Side-chain swaps in a nanobody against a RelE/ParE family toxin

The target is a type II toxin-antitoxin system RelE/ParE family toxin from Chloroflexota.

Target sequence: MSYRVWIDPSAIAETKATPGNMRQLLKRAMKALATDPRPSDSKELDWPPERFQPRRVKIRNWRIIYAVDDADRWVWVLAVRKRPPYDYGDLAQLLRRIG

Starting nanobody, numbered sequentially along the chain: QVQLQESGGGLVQAGGSLRLSCAASGSSLDNDFAGWYRQAPGKEREFVAGISSSGFTMYADSVKGRFTISRDNAKNTVYLQMNSLKPEDTAVYYCAVSELSDSTIIIGGFDEYQYWGQGTQVTVSS

Modelled complex:
């Protein structure tokens, strides 16, 4: 069964700001999360257990930061970052915007 | 067919509050994703707030902390509580609903919604 993918408005803006060839790769990767929210080149982010499971998937030098809700079958794309640093403060802010 | 009717708009001074309602008829909202969008004259429609069928909420950065979306499934209604209003919040506010199904994929904060309301004007004066 497919997941639904929500792309946060800030992540849309970040995607549009990438070089044109990366923009299309990132959009394709986000859509692919609907059928496979845990692709083999994705990783869980180090975060306390919550309803949402934060993850990232690597697309060349870029990362898609997202959260998976298996109960309601949602993927929440929160950010698109170039080699994002290991930053728990930023992740906490992103996750709290989901509610 | 689902029909959506917004209410609660009006003229308010900066710093004031309004509560918008979006009442649905013809179907239950129990399995729906609902959102509020707004459009100021000469601007593109923008996402304001959304709420999932399970009650999870999301907000545009420009309204986070000032606006609260909620739902009352018994009344088949979605609400937007707007506090600390600014002149920049002046717009027509639209309620939108998408039925959740296995084939529905929402891309972006204003994805393909099946149903839209007619809009309610919010005007914030300084």
């Amino acid at each position: 069964m497919s997941y639904r993918v929500w792309i946060d408005p800030s992540a849309i803006a970040e995607t549009k700001a990438t070089p044109g060839n990366m923009r299309q790769l990132l959009k394709r990767a986000m859509k692919a999360l609907a059928t496979d929210p845990r692709p083999s080149d994705s990783k869980e982010l180090d975060w306390p257990p919550e309803r949402f499971q934060p993850r990232r998937v690597k697309i060349r030098n870029w990362r898609i930061i997202y959260a998976v809700d298996d109960a309601d079958r949602w993927v929440w794309v929160l950010a698109v970052r170039k080699r994002p640093p290991y930053d728990y403060g930023d992740l906490a802010q992103l996750l709290r915007r989901i509610g | 067919q689902v029909q959506l009717q917004e209410s609660g708009g009006g003229l308010v001074q900066a710093g004031g509050s309004l509560r918008l309602s979006c009442a649905a008829s013809g179907s239950s909202l129990d399995n729906d994703f609902a959102g509020w969008y707004r459009q100021a004259p000469g601007k593109e429609r923008e996402f304001v707030a959304g709420i999932s069928s399970s009650g999870f909420t999301m907000y545009a950065d420009s309204v986070k902390g000032r606006f609260t979306i909620s739902r009352d499934n018994a009344k088949n209604t979605v609400y937007l509580q707007m506090n600390s209003l600014k002149p920049e919040d002046t717009a027509v506010y639209y309620c939108a609903v998408s039925e959740l199904s296995d084939s529905t994929i929402i891309i972006g904060g204003f994805d393909e919604y099946q149903y839209w309301g007619q809009g309610t004007q919010v005007t914030v004066s300084s």

Every structure and outcome here is a computed prediction, and none rests on a binding measurement.

1. The starting binder has no reliably modelled position on the target, so Thr57 in its CDR2 loop and Gly108 in CDR3 have no known partners. What does p.Thr57Ile + p.Gly108Asn do? Computed binding stays about level, and the start remains the working design. Ile57 grazes target Gly99 and Asn108 rests against target Trp6, apparently to little benefit.

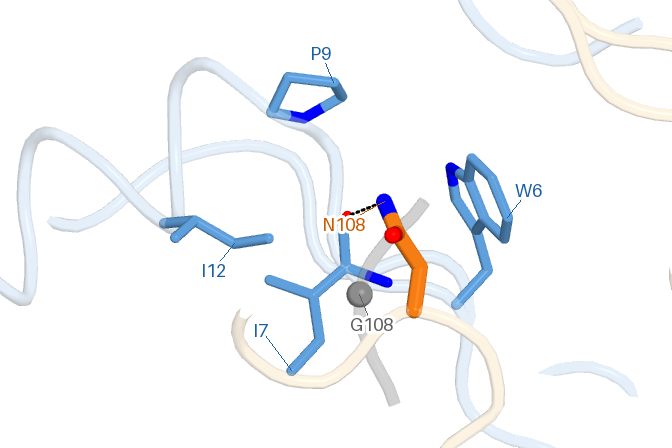
The p.Gly108Asn swap near target Trp6, Ile7, Pro9 and Ile12, with the old side chain gray, the new one orange and target residues blue. Only one of the repeated predictions is pictured each time, with dashes for its possible hydrogen bonds; the text goes by what most predictions agree on, which may be fewer bonds.

2. Binder Tyr113 in CDR3 also lacks assignable contacts. Does removing its hydroxyl with p.Tyr113Phe matter? The predicted effect is neutral, and the swap is dropped. The binder's placement stays uncertain, leaving no contacts to interpret.

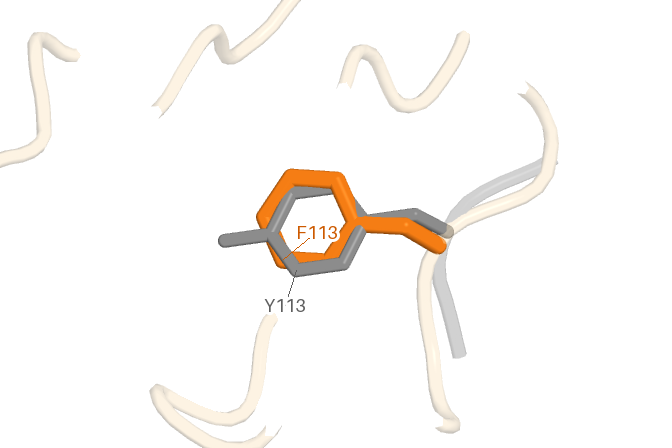
The p.Tyr113Phe swap, with the old binder laid onto the new pose and no target residue near enough to draw.

3. What follows from p.Met58Ile, at a CDR2 position with no established partners? Computed binding goes up, and this becomes the working design. The binder now has a defined pose, with Ile58 against target Trp6, Trp76 and Arg97. A branched hydrophobic side chain, stiffer than methionine, probably fits well against the two indole rings.

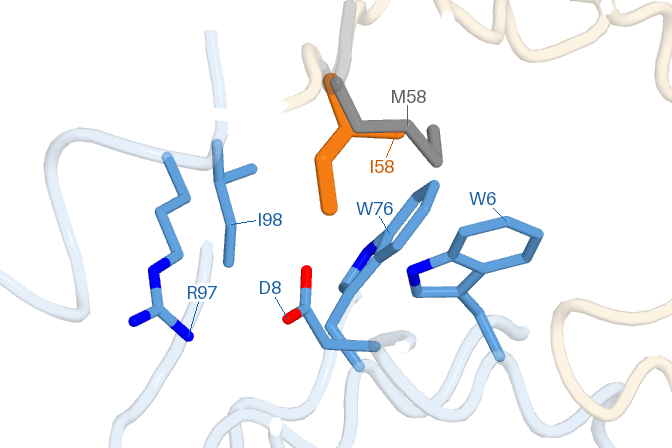
The p.Met58Ile swap among target Trp6, Trp76, Arg97 and Ile98.

4. Binder Ile105 in CDR3 lies against target Val5 and Lys31. How does p.Ile105Asp fare? The predicted effect is negative, so Ile105 stays. The pose becomes unreliable. Even with a lysine nearby, a carboxylate may be too costly to shield from water beside Val5.

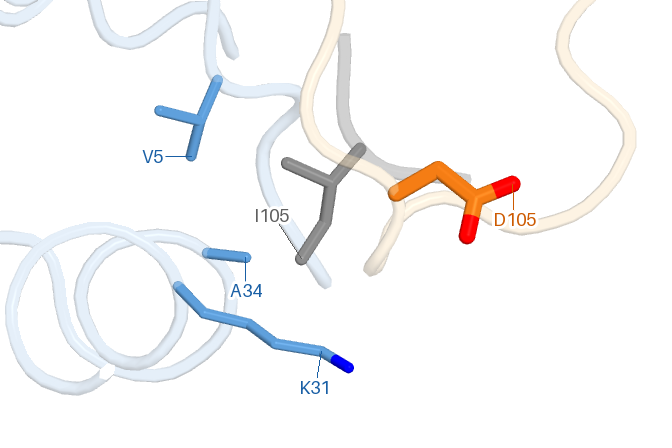
The p.Ile105Asp swap beside target Val5, Lys31 and Ala34.

5. In CDR3, Asp102 has a backbone hydrogen bond to target Ser2, while Gly108 skims target Trp6, Ile7, Pro9 and Ile12. What comes of p.Asp102Phe + p.Gly108Tyr? Computed binding goes down, and neither swap is kept. No dependable pose remains. Either new ring could disturb the loop, and their effects cannot be separated.

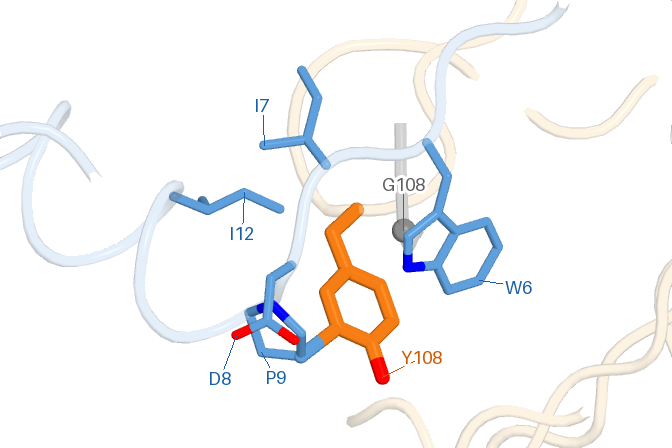
The p.Gly108Tyr swap near target Trp6, Ile7, Pro9 and Ile12.

6. Binder Phe33 in CDR1 touches target Trp6, Trp74 and Trp76. What is the effect of p.Phe33Leu? Down goes computed binding, and Phe33 is retained. The binder loses its settled placement, suggesting that this tryptophan cluster needs a broad aromatic face more than hydrophobicity alone.

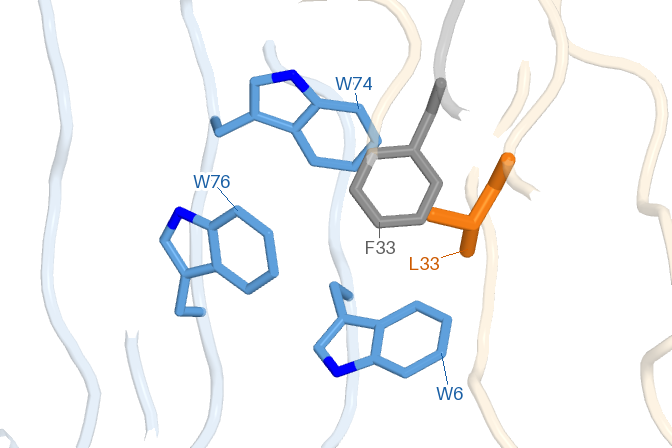
The p.Phe33Leu swap beside target Trp6, Trp74 and Trp76.

7. Binder Ile58 sits against target Trp6, Trp76 and Arg97. What happens with p.Ile58Ser? The predicted effect is negative, and Ile58 stays. Again the pose is uncertain, probably because small, polar serine leaves the tryptophans poorly covered.

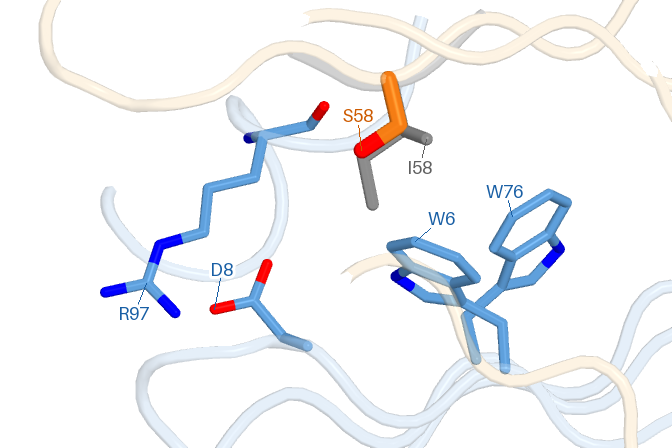
The p.Ile58Ser variant laid onto the earlier pose, near target Trp6, Trp76 and Arg97.

8. In CDR3, Leu100 contacts target Arg4 and Trp74, and Ile105 contacts target Val5 and Lys31. Where does p.Leu100Tyr + p.Ile105Gln lead? Computed binding hardly moves, so the working design stands. Tyr100 keeps only Arg4, while Gln105 meets target Ala34 and pairs its backbone with Val5. Binder Ile106 gives up target Trp6 and its own backbone bond to Val5 but reaches Lys31, and binder Ile107 gains a backbone bond to Val5 and contact with Trp74. The loop seems to slide along the target strand, trading one set of contacts for another.

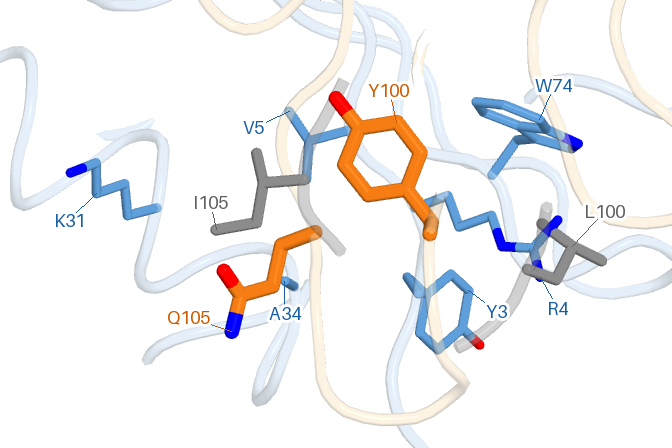
The p.Leu100Tyr + p.Ile105Gln swaps near target Arg4, Val5, Lys31, Ala34 and Trp74.

9. Binder Phe56 in CDR2 touches target Arg51, Phe52, Trp76, Ile98 and Gly99. What does p.Phe56Pro bring? Computed binding goes up sharply, giving a new working design. Pro56 lies against target Asp72 and Trp76, and binder framework residue Asp61 gains a hydrogen bond to target Gln93. Despite its wider reach, the phenyl ring may have been too bulky for CDR2 to seat well.

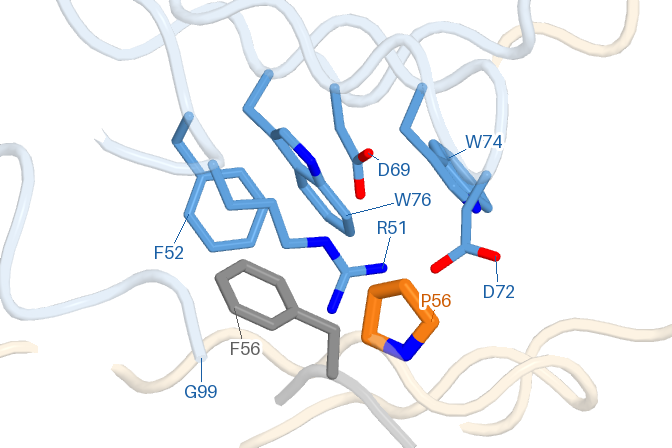
The p.Phe56Pro swap among target Arg51, Phe52, Asp72 and Trp76.

10. Binder Ile58 rests on target Trp6 and Trp76, and Ser101 in CDR3 has a backbone hydrogen bond to target Arg4. How does p.Ile58Trp + p.Ser101Tyr turn out? The predicted effect is strongly negative, and both swaps are discarded. The binder can no longer be placed with confidence. Crowding is plausible, though either large ring could be responsible.

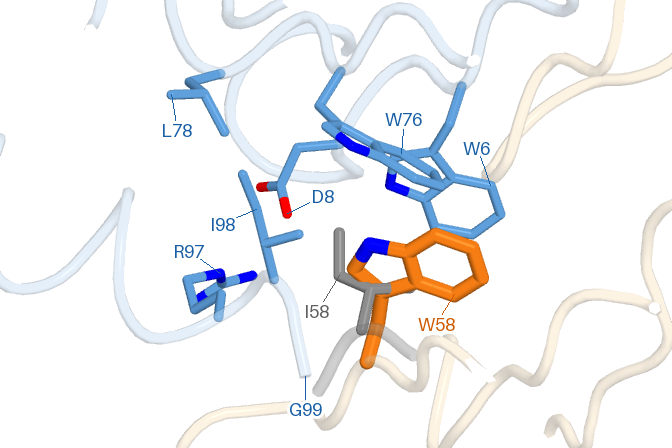
The p.Ile58Trp swap near target Trp6, Trp76, Leu78 and Arg97.

11. Binder Pro56 contacts target Asp72 and Trp76, while Ile105 contacts target Val5, Ile7 and Lys31. What results from p.Pro56Thr + p.Ile105Val? Up goes computed binding, and both swaps enter the working design. Thr56 hydrogen-bonds to target Arg51 and Asp72 and nestles against Phe52 and Trp76. Binder Ser54 also bonds to Asp72, and Val105 pairs its backbone with target Val5. Threonine's hydroxyl and methyl seem suited to this partly charged, partly aromatic site, but either swap may supply the gain.

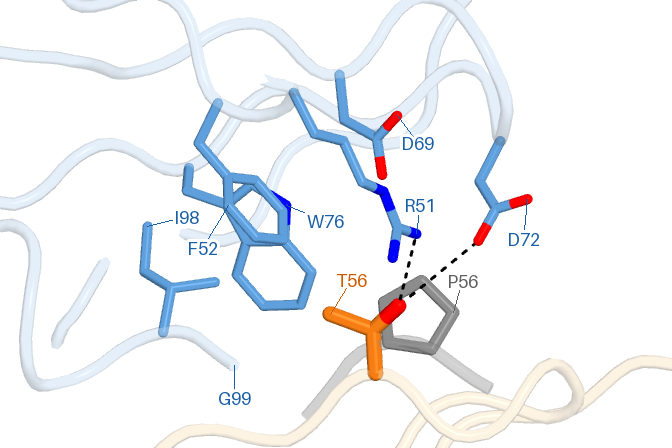
The p.Pro56Thr swap among target Arg51, Phe52, Asp72 and Trp76.

12. Binder Val105 pairs with the backbone of target Val5, and Ile106 lies against target Val5, Ile7 and Lys31. What does p.Val105Leu + p.Ile106Thr do? Computed binding goes down, and the pair is set aside. Leu105 keeps the pairing and adds target Ser2, Arg4 and Ala34, while Thr106 retains isoleucine's partners. However, binder Ser101 loses its backbone bond to Arg4. That loss, or a more polar residue against Val5 and Ile7, could explain the decline.

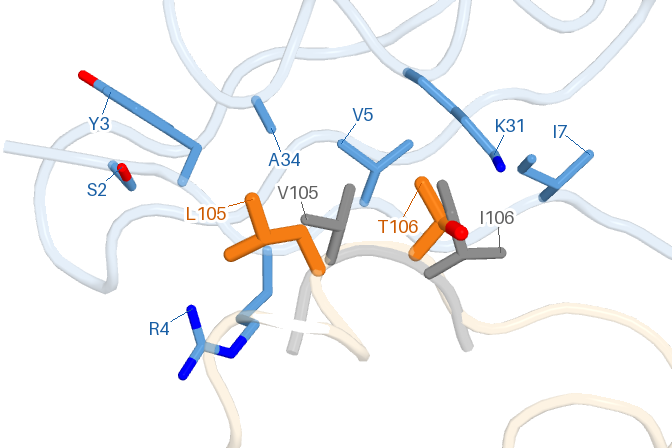
The p.Val105Leu + p.Ile106Thr swaps near target Arg4, Val5, Ile7, Lys31 and Ala34.

13. Binder Ser52 in CDR2 touches target Trp74, and Gly108 brushes target Trp6, Ile7 and Ile12. How does p.Ser52Thr + p.Gly108Ser compare? The predicted effect is positive, making this the working design. Thr52 reaches target Trp76 as well as Trp74, and Ser108 settles against Ile7. Both small additions may fill gaps, although neither is tested alone.

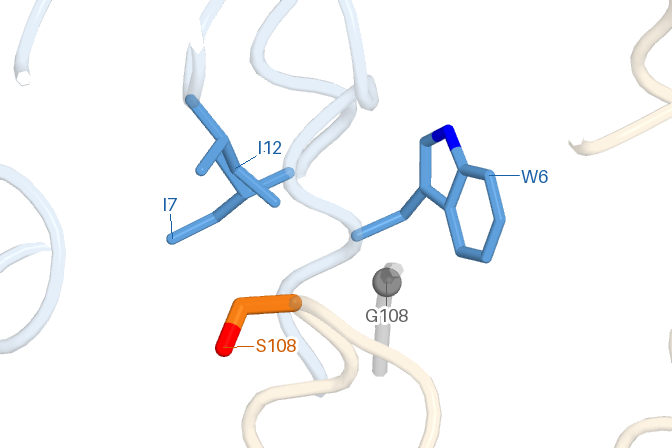
The p.Gly108Ser swap near target Trp6, Ile7 and Ile12.

14. With binder Ser108 resting on target Ile7, what does p.Ser108Trp change? Computed binding is essentially unchanged, and serine stays. Trp108 spreads across target Ile7, Ile12, Thr15, Lys27 and Met30, and binder Ile106 picks up target Val5. There is evidently room for a large ring, but the contacts do not explain why it brings no gain.

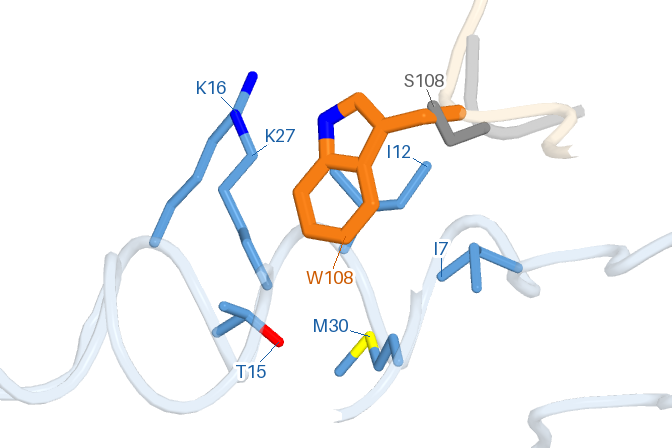
The p.Ser108Trp swap among target Ile7, Ile12, Thr15, Lys27 and Met30.

15. Binder Leu100 leans on target Arg4 and Trp74, and Ser108 on target Ile7. What follows from p.Leu100Gly + p.Ser108Asp? The predicted effect is negative, so neither is carried forward. Gly100 only grazes Arg4, and Asp108 sits loosely by target Ile7 and Ile12. Binder Ser98 gains a hydrogen bond to Arg4, while binder Lys64 loses its packing against target Arg96. Removing leucine's bulk or putting a charge beside isoleucines could each be costly.

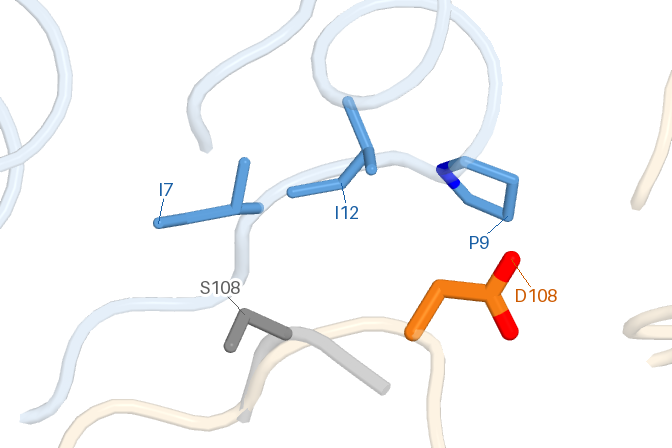
The p.Ser108Asp swap near target Ile7, Pro9 and Ile12.

16. Binder Ile58 contacts target Trp6, Trp76, Arg97 and Ile98, and Ile106 contacts target Ile7 and Lys31. What is the effect of moving both side-chain branches with p.Ile58Leu + p.Ile106Leu? Computed binding goes down steeply, and both isoleucines stay. Leu58 keeps only the tryptophans, and Leu106 merely skims target Val5 and Ile7. Binder Phe33 loses target Trp76, while the hydrogen bonds from binder Thr56 to target Asp72 and from binder Tyr59 to target Arg97 disappear. Shape seems to matter even at equal size, though the swaps cannot be judged separately.

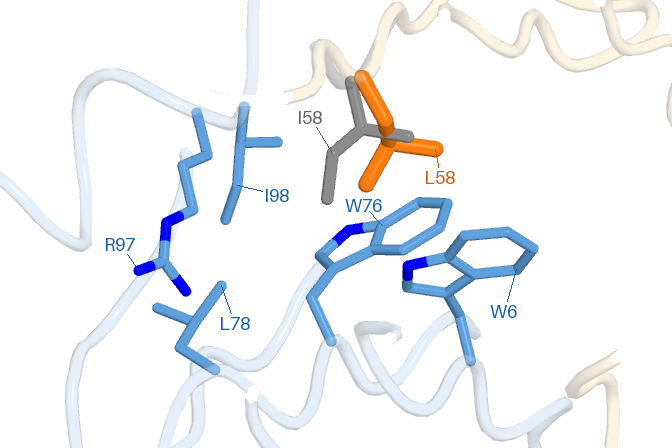
The p.Ile58Leu swap among target Trp6, Trp76, Arg97 and Ile98.

17. Binder Leu100 touches target Arg4 and Trp74, and Ile106 touches target Ile7 and Lys31. What comes of p.Leu100Tyr + p.Ile106Trp? The predicted effect is negligible, and the working design is retained. Tyr100 keeps only Arg4. Trp106 lies against target Val5, Lys31 and Ala34 and hydrogen-bonds to the Lys31 backbone, while binder Ser98 and Thr104 gain hydrogen bonds to Arg4. These additions may simply offset the lost contacts with Trp74 and Ile7.

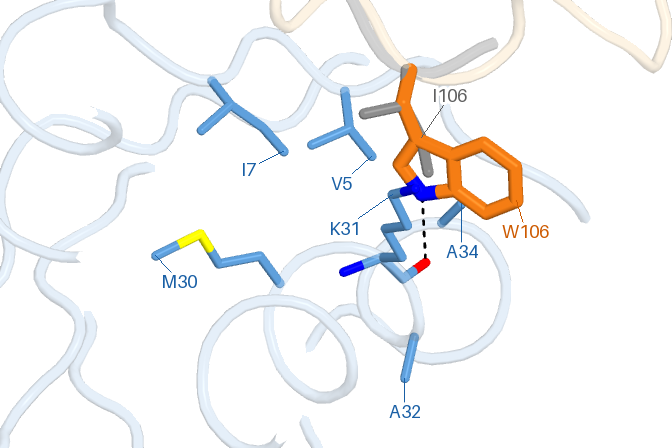
The p.Ile106Trp swap near target Val5, Ile7, Lys31 and Ala34.

The best overall is design 13, which carries p.Ser52Thr + p.Phe56Thr + p.Met58Ile + p.Ile105Val + p.Gly108Ser. Its computed binding is far above that of the start, and its interface is modelled with confidence.

Final sequence: QVQLQESGGGLVQAGGSLRLSCAASGSSLDNDFAGWYRQAPGKEREFVAGITSSGTTIYADSVKGRFTISRDNAKNTVYLQMNSLKPEDTAVYYCAVSELSDSTVIISGFDEYQYWGQGTQVTVSS

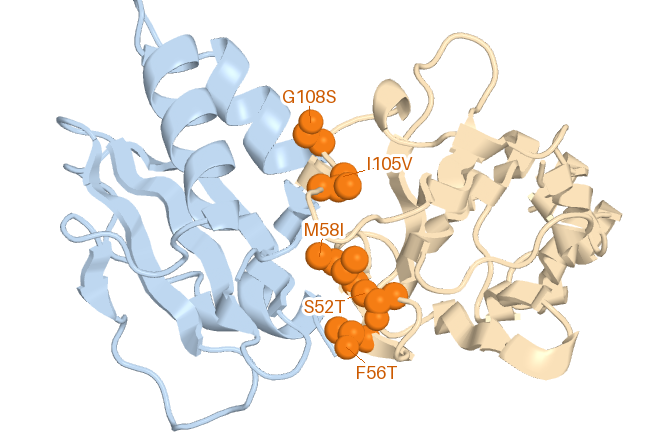
The final complex, with the target pale blue, the binder pale orange and side chains that differ from the start as orange spheres.

The predictions favor a binder that closely covers the target's Trp6, Trp74 and Trp76. An aromatic ring at binder position 33 and isoleucine at 58 have the clearest support, with Thr52, Leu100, Ile107 and framework Phe47 also touching this cluster. Position 56 does best with a compact residue, and threonine there joins Ser54 in bonding to target Asp72 while also reaching target Arg51.

Backbone pairing holds either side. Binder Val105 and Ile107 run along the target strand at Val5 and Ile7, with Ile106 against Ile7 and Lys31. Binder Thr57 and Tyr59 pair with target Gly99 and Arg97, and nearby Asp61 forms a salt bridge with target Arg96. A small serine suffices at binder position 108.

The predictions argue against leucine at 33, phenylalanine at 56, methionine or serine at 58, and aspartate at 105. Leucine or tryptophan at 58 and aspartate at 108 are also suspect, though seen only in paired swaps. Extra bulk in CDR3 brings no computed gain in these designs, even where it touches more of the target.